# A minibinder against a helix-turn-helix transcriptional regulator

The starting design is a 71-residue minibinder with three helices, modelled against a helix-turn-helix transcriptional regulator.

Target sequence: MARSKELTHSQIWSAIDRLAARAGLSASGLAKKAGLDPTTYNKSKRVAPDGRERWPSTESIAKSLAATGTSVGTFIGLIGDGGKTARANVPMIGFAEAGGGGYFDDGGFPVGKGWDEVSLPQVTDENAYALEISGDSMKPAYRKGDVIVVSPAAPVRKGDRVVVKTKDGEVLVKELKKKTAKSVELKSLNAEHRDRTVPMSDVLWIARIVWASQ

Starting design: SAWFKAFSELVEYVKRDSEYYREFLRRLREIAREAKSLEEFRERSWQAALEYALKVYRKALEEGLEPFDDQ

Co-folded model of the target and the binder:
């Protein structure tokens, strides 16, 4: 799908250059400080020879923010059209919780669903990500609308709940029964559904579920 | 990790606007269904969080509100 009009190729690269300038660094200096190849942010790498726009990776951006001690709030302000106003009003953004009520966040959503629990500090895998459950084959363990966090780097063992994505696009959420070099045997979480054995040749990836909304 | 910390902070910012947060979650569902790799999912999800954070930021400015809260 086309990128949002709120963020353009020009805007993201201008924000990178502003980030470097705020830190007293060249683009190369920022890349070095972030632990990236020094040429990562070179102007010659922002557009491919065929004219295709190249974007900085999200990893590069995150490392650059960490290396300069820059909050995401400050970075949002460097991108935004209201940069003048944002500079005047850029406080430190912390992990603020909703006010003392406890039932709803500032936006009116019930606390305890969605991404509220994804930010838990116990998830240390850099490659972890969230999925929303879209069907009922995982009942009663997971219901439609539940969000799970998976960790591809975490080891998977017999009894772990896992997500298996097959090469033909199927997504299975099941309990690992046995994993060999040739196949994975999966126990259904829903008694009304069958166990599965998937050949490793059909497995695109397997990831351990390390957290779930409830 | 720096990547996940920044992602989490972006999502917390998007939560300040309930409509945009709902839209963001719908977008994540779409990305999860479309992505062909964990790398694609990570990149598109982080990008979406940034885009929705910008929407929230700009709406606050248009409404004359403080875009950030120091609570």
């Amino acid at each position: 799908m086309a990128r949002s009009k709120e963020l353009t190729h020009s805007q993201i690269w201008s924000a990178i250059d502003r980030l470097a300038a705020r830190a007293g660094l060249s683009a190369s200096g920022l890349a070095k400080k972030a632990g990236l190849d020094p040429t990562t942010y070179n102007k010659s790498k922002r557009v491919a020879p065929d004219g295709r726009e190249r974007w900085p990776s999200t990893e590069s951006i995150a490392k650059s923010l960490a290396a300069t001690g820059t909050s995401v709030g400050t970075f949002i302000g460097l991108i935004g059209d209201g940069g003048k106003t944002a500079r005047a009003n850029v406080p430190m953004i912390g992990f603020a919780e909703a006010g003392g009520g406890g039932y709803f966040d500032d936006g009116g959503f019930p606390v305890g669903k969605g991404w509220d629990e994804v930010s838990l500090p116990q998830v240390t895998d850099e490659n972890a990500y969230a999925l929303e459950i879209s069907g009922d084959s995982m009942k009663p363990a997971y219901r439609k609308g539940d969000v799970i966090v998976v960790s591809p780097a975490a080891p998977v063992r017999k009894g772990d709940r896992v997500v298996v994505k097959t090469k033909d696009g199927e997504v299975l959420v099941k309990e690992l029964k046995k994993k060999t070099a040739k196949s994975v045997e999966l126990k259904s979480l829903n008694a009304e559904h069958r166990d599965r054995t998937v050949p490793m040749s059909d497995v695109l990836w397997i990831a351990r579920i390390v957290w779930a909304s409830q | 990790s720096a990547w996940f910390k920044a992602f989490s902070e972006l999502v917390e910012y998007v939560k300040r606007d309930s409509e945009y947060y709902r839209e963001f979650l719908r977008r994540l569902r779409e990305i999860a269904r479309e992505a062909k790799s964990l790398e694609e999912f990570r990149e598109r999800s982080w990008q979406a969080a940034l885009e929705y954070a910008l929407k929230v930021y700009r709406k606050a400015l248009e409404e004359g509100l403080e875009p950030f809260d120091d609570q």

Binder helix 1 lies against target Thr58, Glu59, Ala62, Val72 and Ile76, while helix 2 reaches target Trp115 and Glu132. Helix 3 runs from target Tyr129 past Thr58 and Ile61 to Leu7, Ile76 and Ile79. All structures and binding changes described here are computational predictions, not experimental observations.

## Glu43Tyr

Predicted affinity falls sharply when tyrosine replaces Glu43 in binder helix 3. The glutamate rests against target Thr58 and hydrogen-bonds to its side chain and backbone. The mutant cannot be placed reliably on the target, which suggests that a bulky phenol is a poor stand-in for the carboxylate.

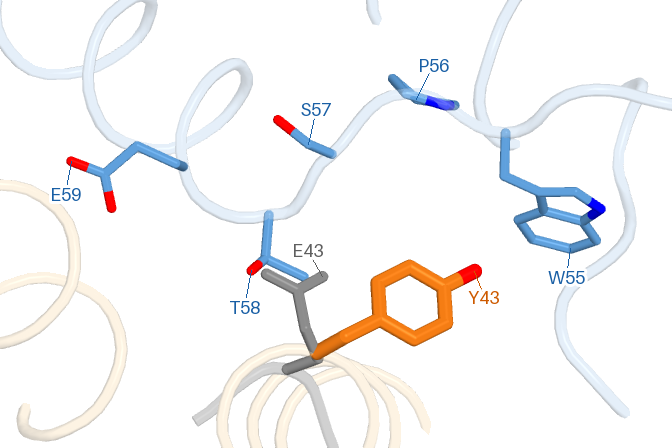
Glu43Tyr, with the old side chain in gray, the new one in orange, and target residues including Ser57, Thr58 and Glu59 in blue. In every panel, a dashed line is a polar contact in that particular model; the discussion ignores those that don't recur across predictions.

## Glu9Arg

In helix 1, Glu9Arg is computed to be strongly unfavorable. Glu9 lies against target Val72, whereas the mutant has no dependable binding arrangement. Reversed charge or added length could be responsible, but the original contact does not settle the matter.

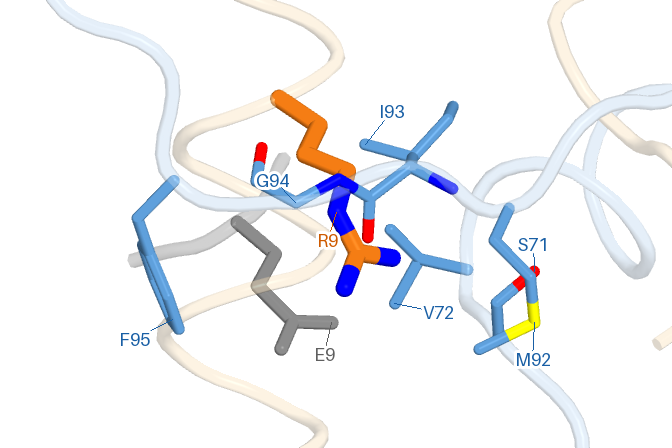
Glu9Arg laid onto the earlier design's pose, near target Ser71, Val72 and Phe95.

## Glu9Val

Valine at the same position also brings a large fall in predicted affinity. A hydrophobic residue might seem suited to target Val72, yet the model finds no convincing placement. Since arginine fails too, losing the glutamate may matter more than what replaces it.

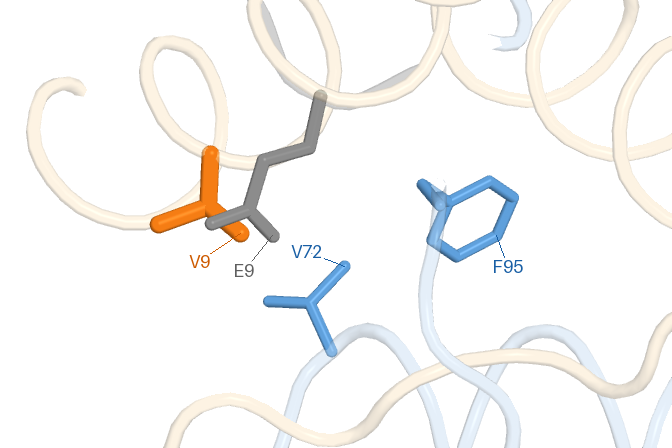
Glu9Val beside target Val72 and Phe95.

## Arg33Lys

Arg33Lys, in helix 2, leaves predicted affinity about the same. Both residues are positive, and neither keeps a lasting contact with the target. The binder shifts and its Lys55 gains a salt bridge to target Glu6, without evident benefit. The starting design remains the best design so far.

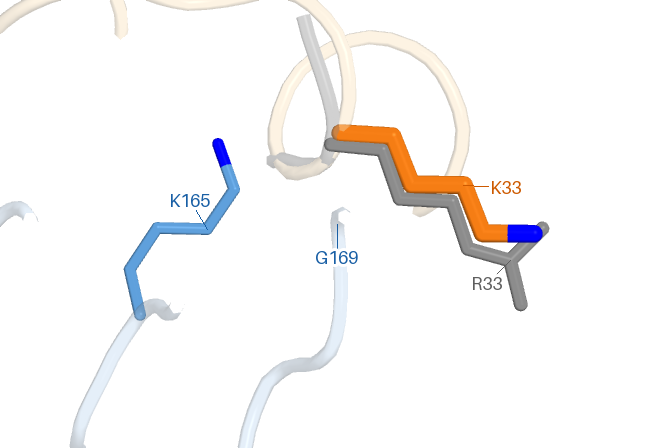
Arg33Lys with the old binder laid onto the new pose, near target Lys165 and Gly169.

## Tyr21Glu

Predicted affinity rises sharply with Tyr21Glu in helix 2. The tyrosine only grazes target Trp115 and Asp116, and the glutamate has no persistent partner. The binder repositions: its Ser1 leaves target Glu126, and its Leu38 leaves target Tyr129 and Pro152.

These contacts do not explain the gain. Possibly, exchanging a peripheral aromatic ring for a charged group favors a different seating of the whole binder. Tyr21Glu is carried forward.

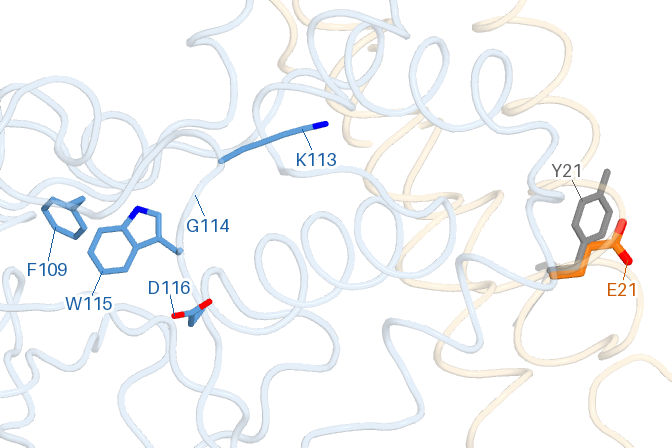
Tyr21Glu near target Phe109, Lys113, Trp115 and Asp116.

## Glu43Lys

Added to the Tyr21Glu design, Glu43Lys is computed to be highly unfavorable. The hydrogen bonds to target Thr58 disappear, and lysine merely brushes that residue. The binder moves, bringing its Tyr57 against target Asp81, but this does not compensate. Lysine's ammonium group cannot accept hydrogen bonds, so this result and the tyrosine result both point to a need for the carboxylate.

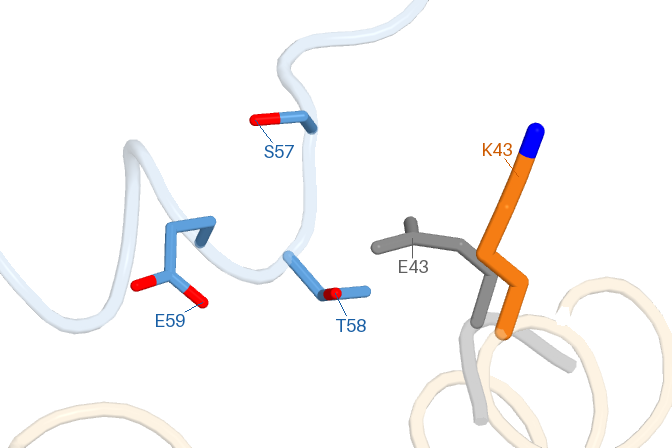
Glu43Lys beside target Ser57, Thr58 and Glu59.

## Leu10Phe

With Leu10Phe in helix 1, predicted affinity falls. Both side chains sit against target Val72 and Ile76, so the larger ring finds no new partner. The unchanged contacts leave the cause open, although leucine may fit this aliphatic surface more comfortably.

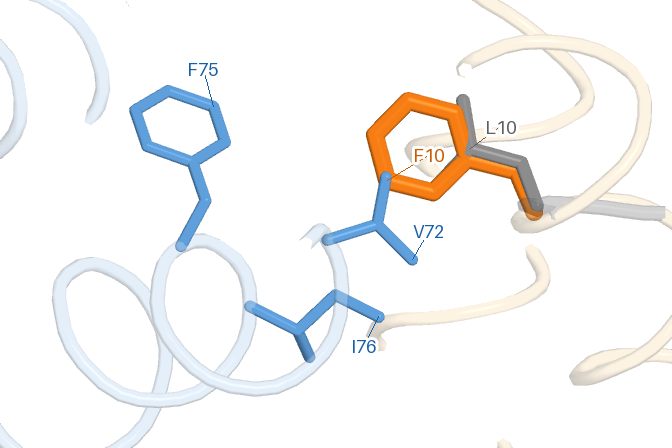
Leu10Phe with the old binder laid onto the new pose, beside target Val72, Phe75 and Ile76.

## Gln47Tyr

The helix 3 substitution Gln47Tyr is computed to be favorable. In the best design so far, glutamine makes only glancing contact with target Thr58. Tyrosine nestles among target Leu7, Ile12, Trp55, Thr58 and Ile61, and hydrogen-bonds to the backbone of Pro56.

The likely advantage is that the ring fills a largely hydrophobic hollow while the hydroxyl finds a polar partner. Tyr21Glu/Gln47Tyr becomes the best design so far.

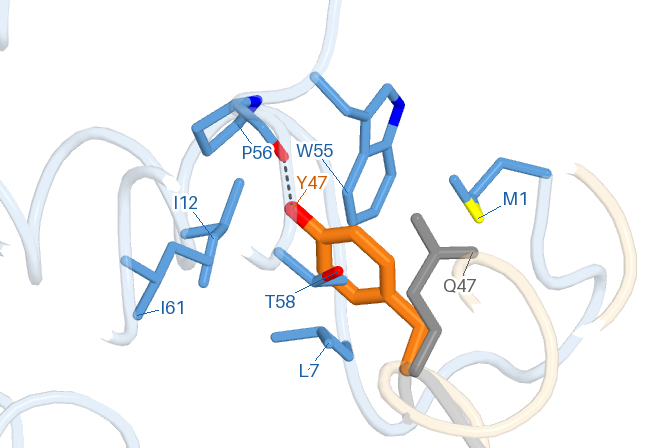
Gln47Tyr among target Leu7, Ile12, Trp55, Pro56, Thr58 and Ile61.

## Lys5Arg

Predicted affinity holds steady with Lys5Arg in helix 1. Neither side chain engages the target consistently, and the positive charge is preserved, so the interface probably registers little difference. Lys5 stays.

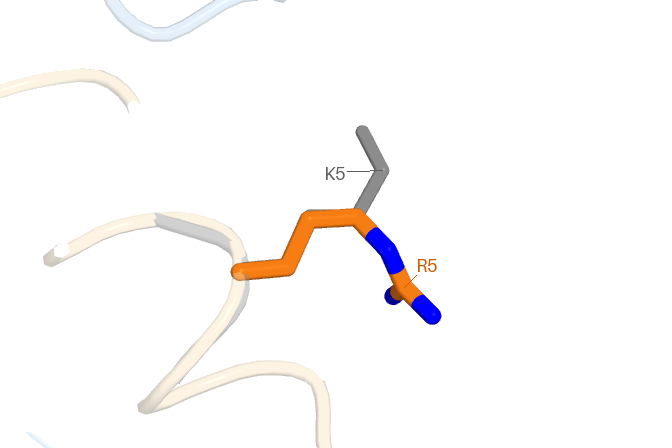
Lys5Arg, with no target residue near enough to be drawn.

## Arg58Asn

Arg58Asn, in helix 3, is computed to be roughly neutral. Arginine forms a salt bridge with target Glu6 and hydrogen-bonds to its backbone, while the shorter asparagine only skims target Arg3, Ser4 and Gly80. Polar bonds to this target loop may add little because water competes for the same groups. The substitution is not kept.

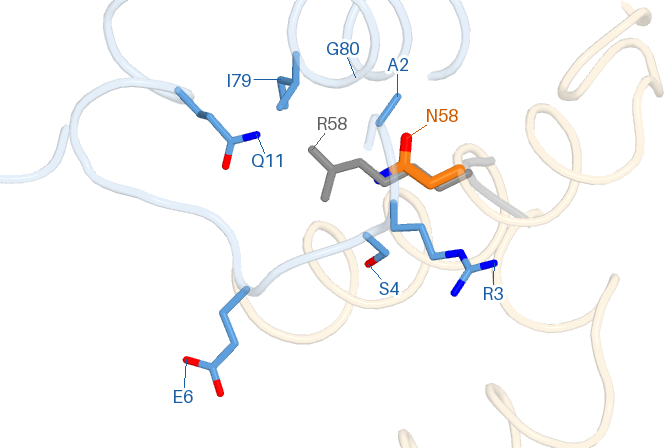
Arg58Asn near target Arg3, Ser4, Glu6 and Gly80.

## Trp46Tyr

Replacing Trp46 in helix 3 with tyrosine makes predicted affinity fall steeply. Tryptophan spans target Thr58 and Ile61, but tyrosine retains only Thr58. The binder also shifts, and its Leu50 loses contact with target Ile79. The breadth of the indole, beyond aromatic character alone, appears to help seat this helix.

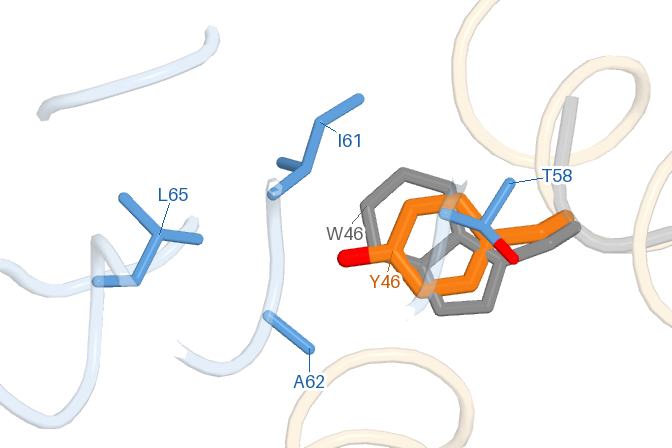
Trp46Tyr beside target Thr58, Ile61, Ala62 and Leu65.

## Leu50Gly

One turn along helix 3, Leu50Gly is computed to be very unfavorable. Leucine fits against target Leu7, Phe75 and Ile79, and without it the binder's placement becomes uncertain. Glycine removes the hydrophobic side chain and also tends to destabilize helices, so either effect could contribute.

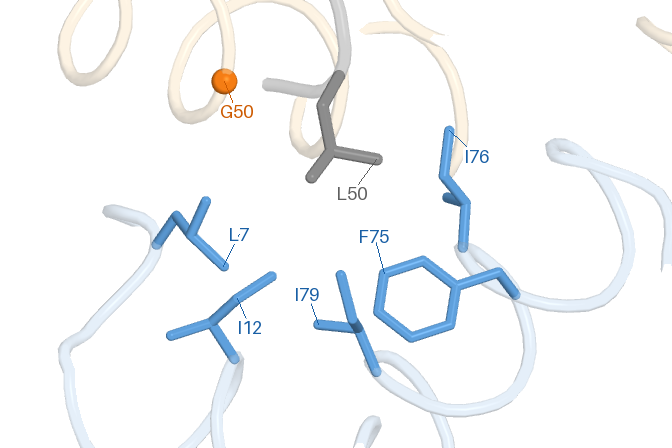
Leu50Gly among target Leu7, Ile12, Phe75, Ile76 and Ile79.

## Tyr47Glu

Predicted affinity falls when binder Tyr47 becomes glutamate. The ring's hydrophobic contacts and the hydrogen bond to target Pro56 give way to faint contact with target Met1 and Thr58. Binder Tyr13 also loses target Val72 and Gly73, and binder Leu50 loses target Phe75. Like glutamine, glutamate seems too small and polar to fill this hollow, and Tyr47 is retained.

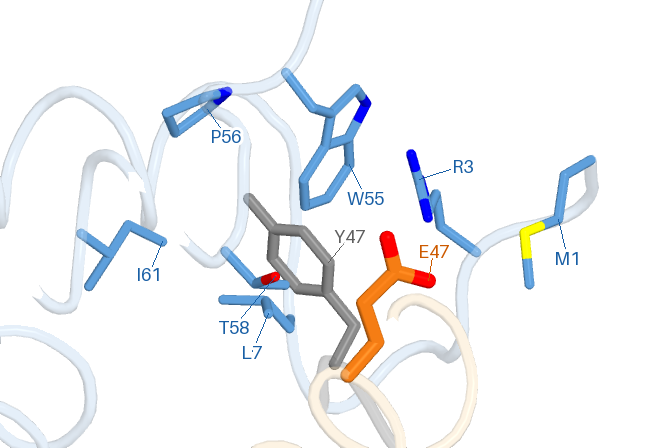
Tyr47Glu near target Met1, Leu7, Trp55, Pro56, Thr58 and Ile61.

## Ala2Val

Ala2Val, at the start of helix 1, makes little difference to predicted affinity. Alanine touches target Ala62, and valine extends that contact to Lys63 and Ala66. Extra packing so near the binder's terminus may be too exposed to matter. Ala2 stays.

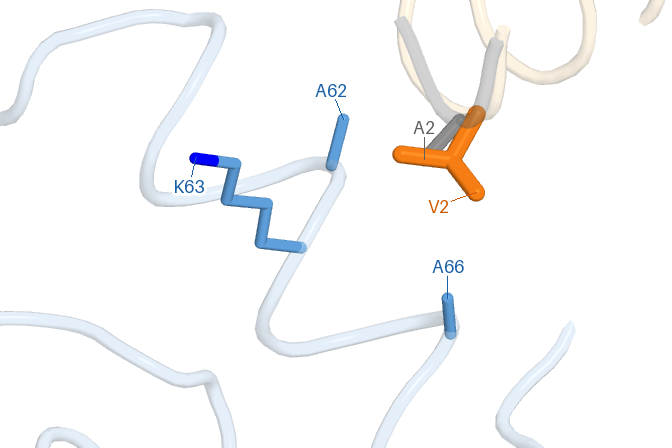
Ala2Val beside target Ala62, Lys63 and Ala66.

## Glu51Asp

Shortening Glu51 to aspartate in helix 3 is computed to have almost no effect. Glutamate scarcely reaches target Ala2 and Glu6. Aspartate hydrogen-bonds to the backbone of target Leu7, and binder Lys55 gains contact with target Ser4, but the new carboxylate lies close to that of target Glu6. Repulsion may cancel the gains, and the mutant is set aside.

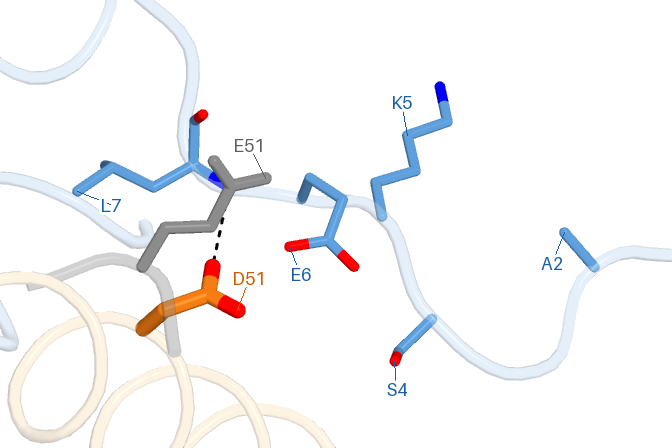
Glu51Asp near target Ala2, Ser4, Glu6 and Leu7.

## Leu54Tyr

Predicted affinity is essentially unchanged by Leu54Tyr in helix 3. Leucine contacts target Leu7 and Ile79. Tyrosine gives up Leu7, keeps Ile79, adds target Lys5, Ile76 and Gly80, and hydrogen-bonds to target Gln11. The exchange appears to be an even one, and Leu54 remains.

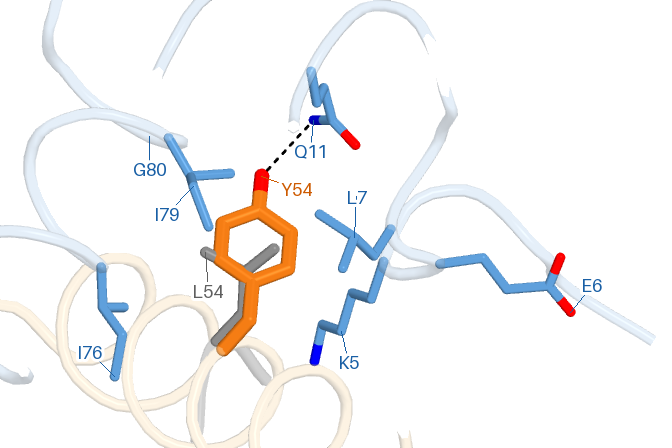
Leu54Tyr among target Lys5, Leu7, Gln11, Ile76, Ile79 and Gly80.

## The final design: Tyr21Glu/Gln47Tyr

The best design overall is Tyr21Glu/Gln47Tyr, with a confidently modelled interface and predicted affinity far above that of the starting design.

Final sequence: SAWFKAFSELVEYVKRDSEYEREFLRRLREIAREAKSLEEFRERSWYAALEYALKVYRKALEEGLEPFDDQ

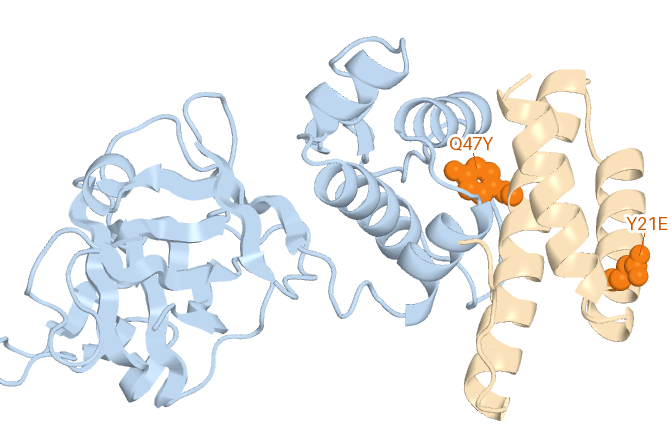
The whole final complex, with the target in pale blue, the binder in pale orange, and the Tyr21Glu/Gln47Tyr side chains as orange spheres.

## What this target wants from a binder

The predictions favor an interface carried by binder helix 3. Glu43 supplies a carboxylate for target Thr58, Trp46 a broad ring across target Thr58 and Ile61, and Leu50 an aliphatic group for target Leu7, Phe75 and Ile79. Position 47 does best with tyrosine, which combines hydrophobic packing with a hydrogen bond to the backbone of target Pro56.

On helix 1, the model prefers Glu9 and Leu10 beside target Val72. On helix 2, it strongly prefers glutamate to tyrosine at position 21, although no direct contact accounts for this.

The substitutions computed to be worth avoiding are tyrosine or lysine at binder position 43, arginine or valine at 9, phenylalanine at 10, and the smaller replacements tried at 46, 47 and 50. Those tried at 2, 5, 33, 51, 54 and 58 are about neutral, so an added contact does not by itself raise predicted affinity.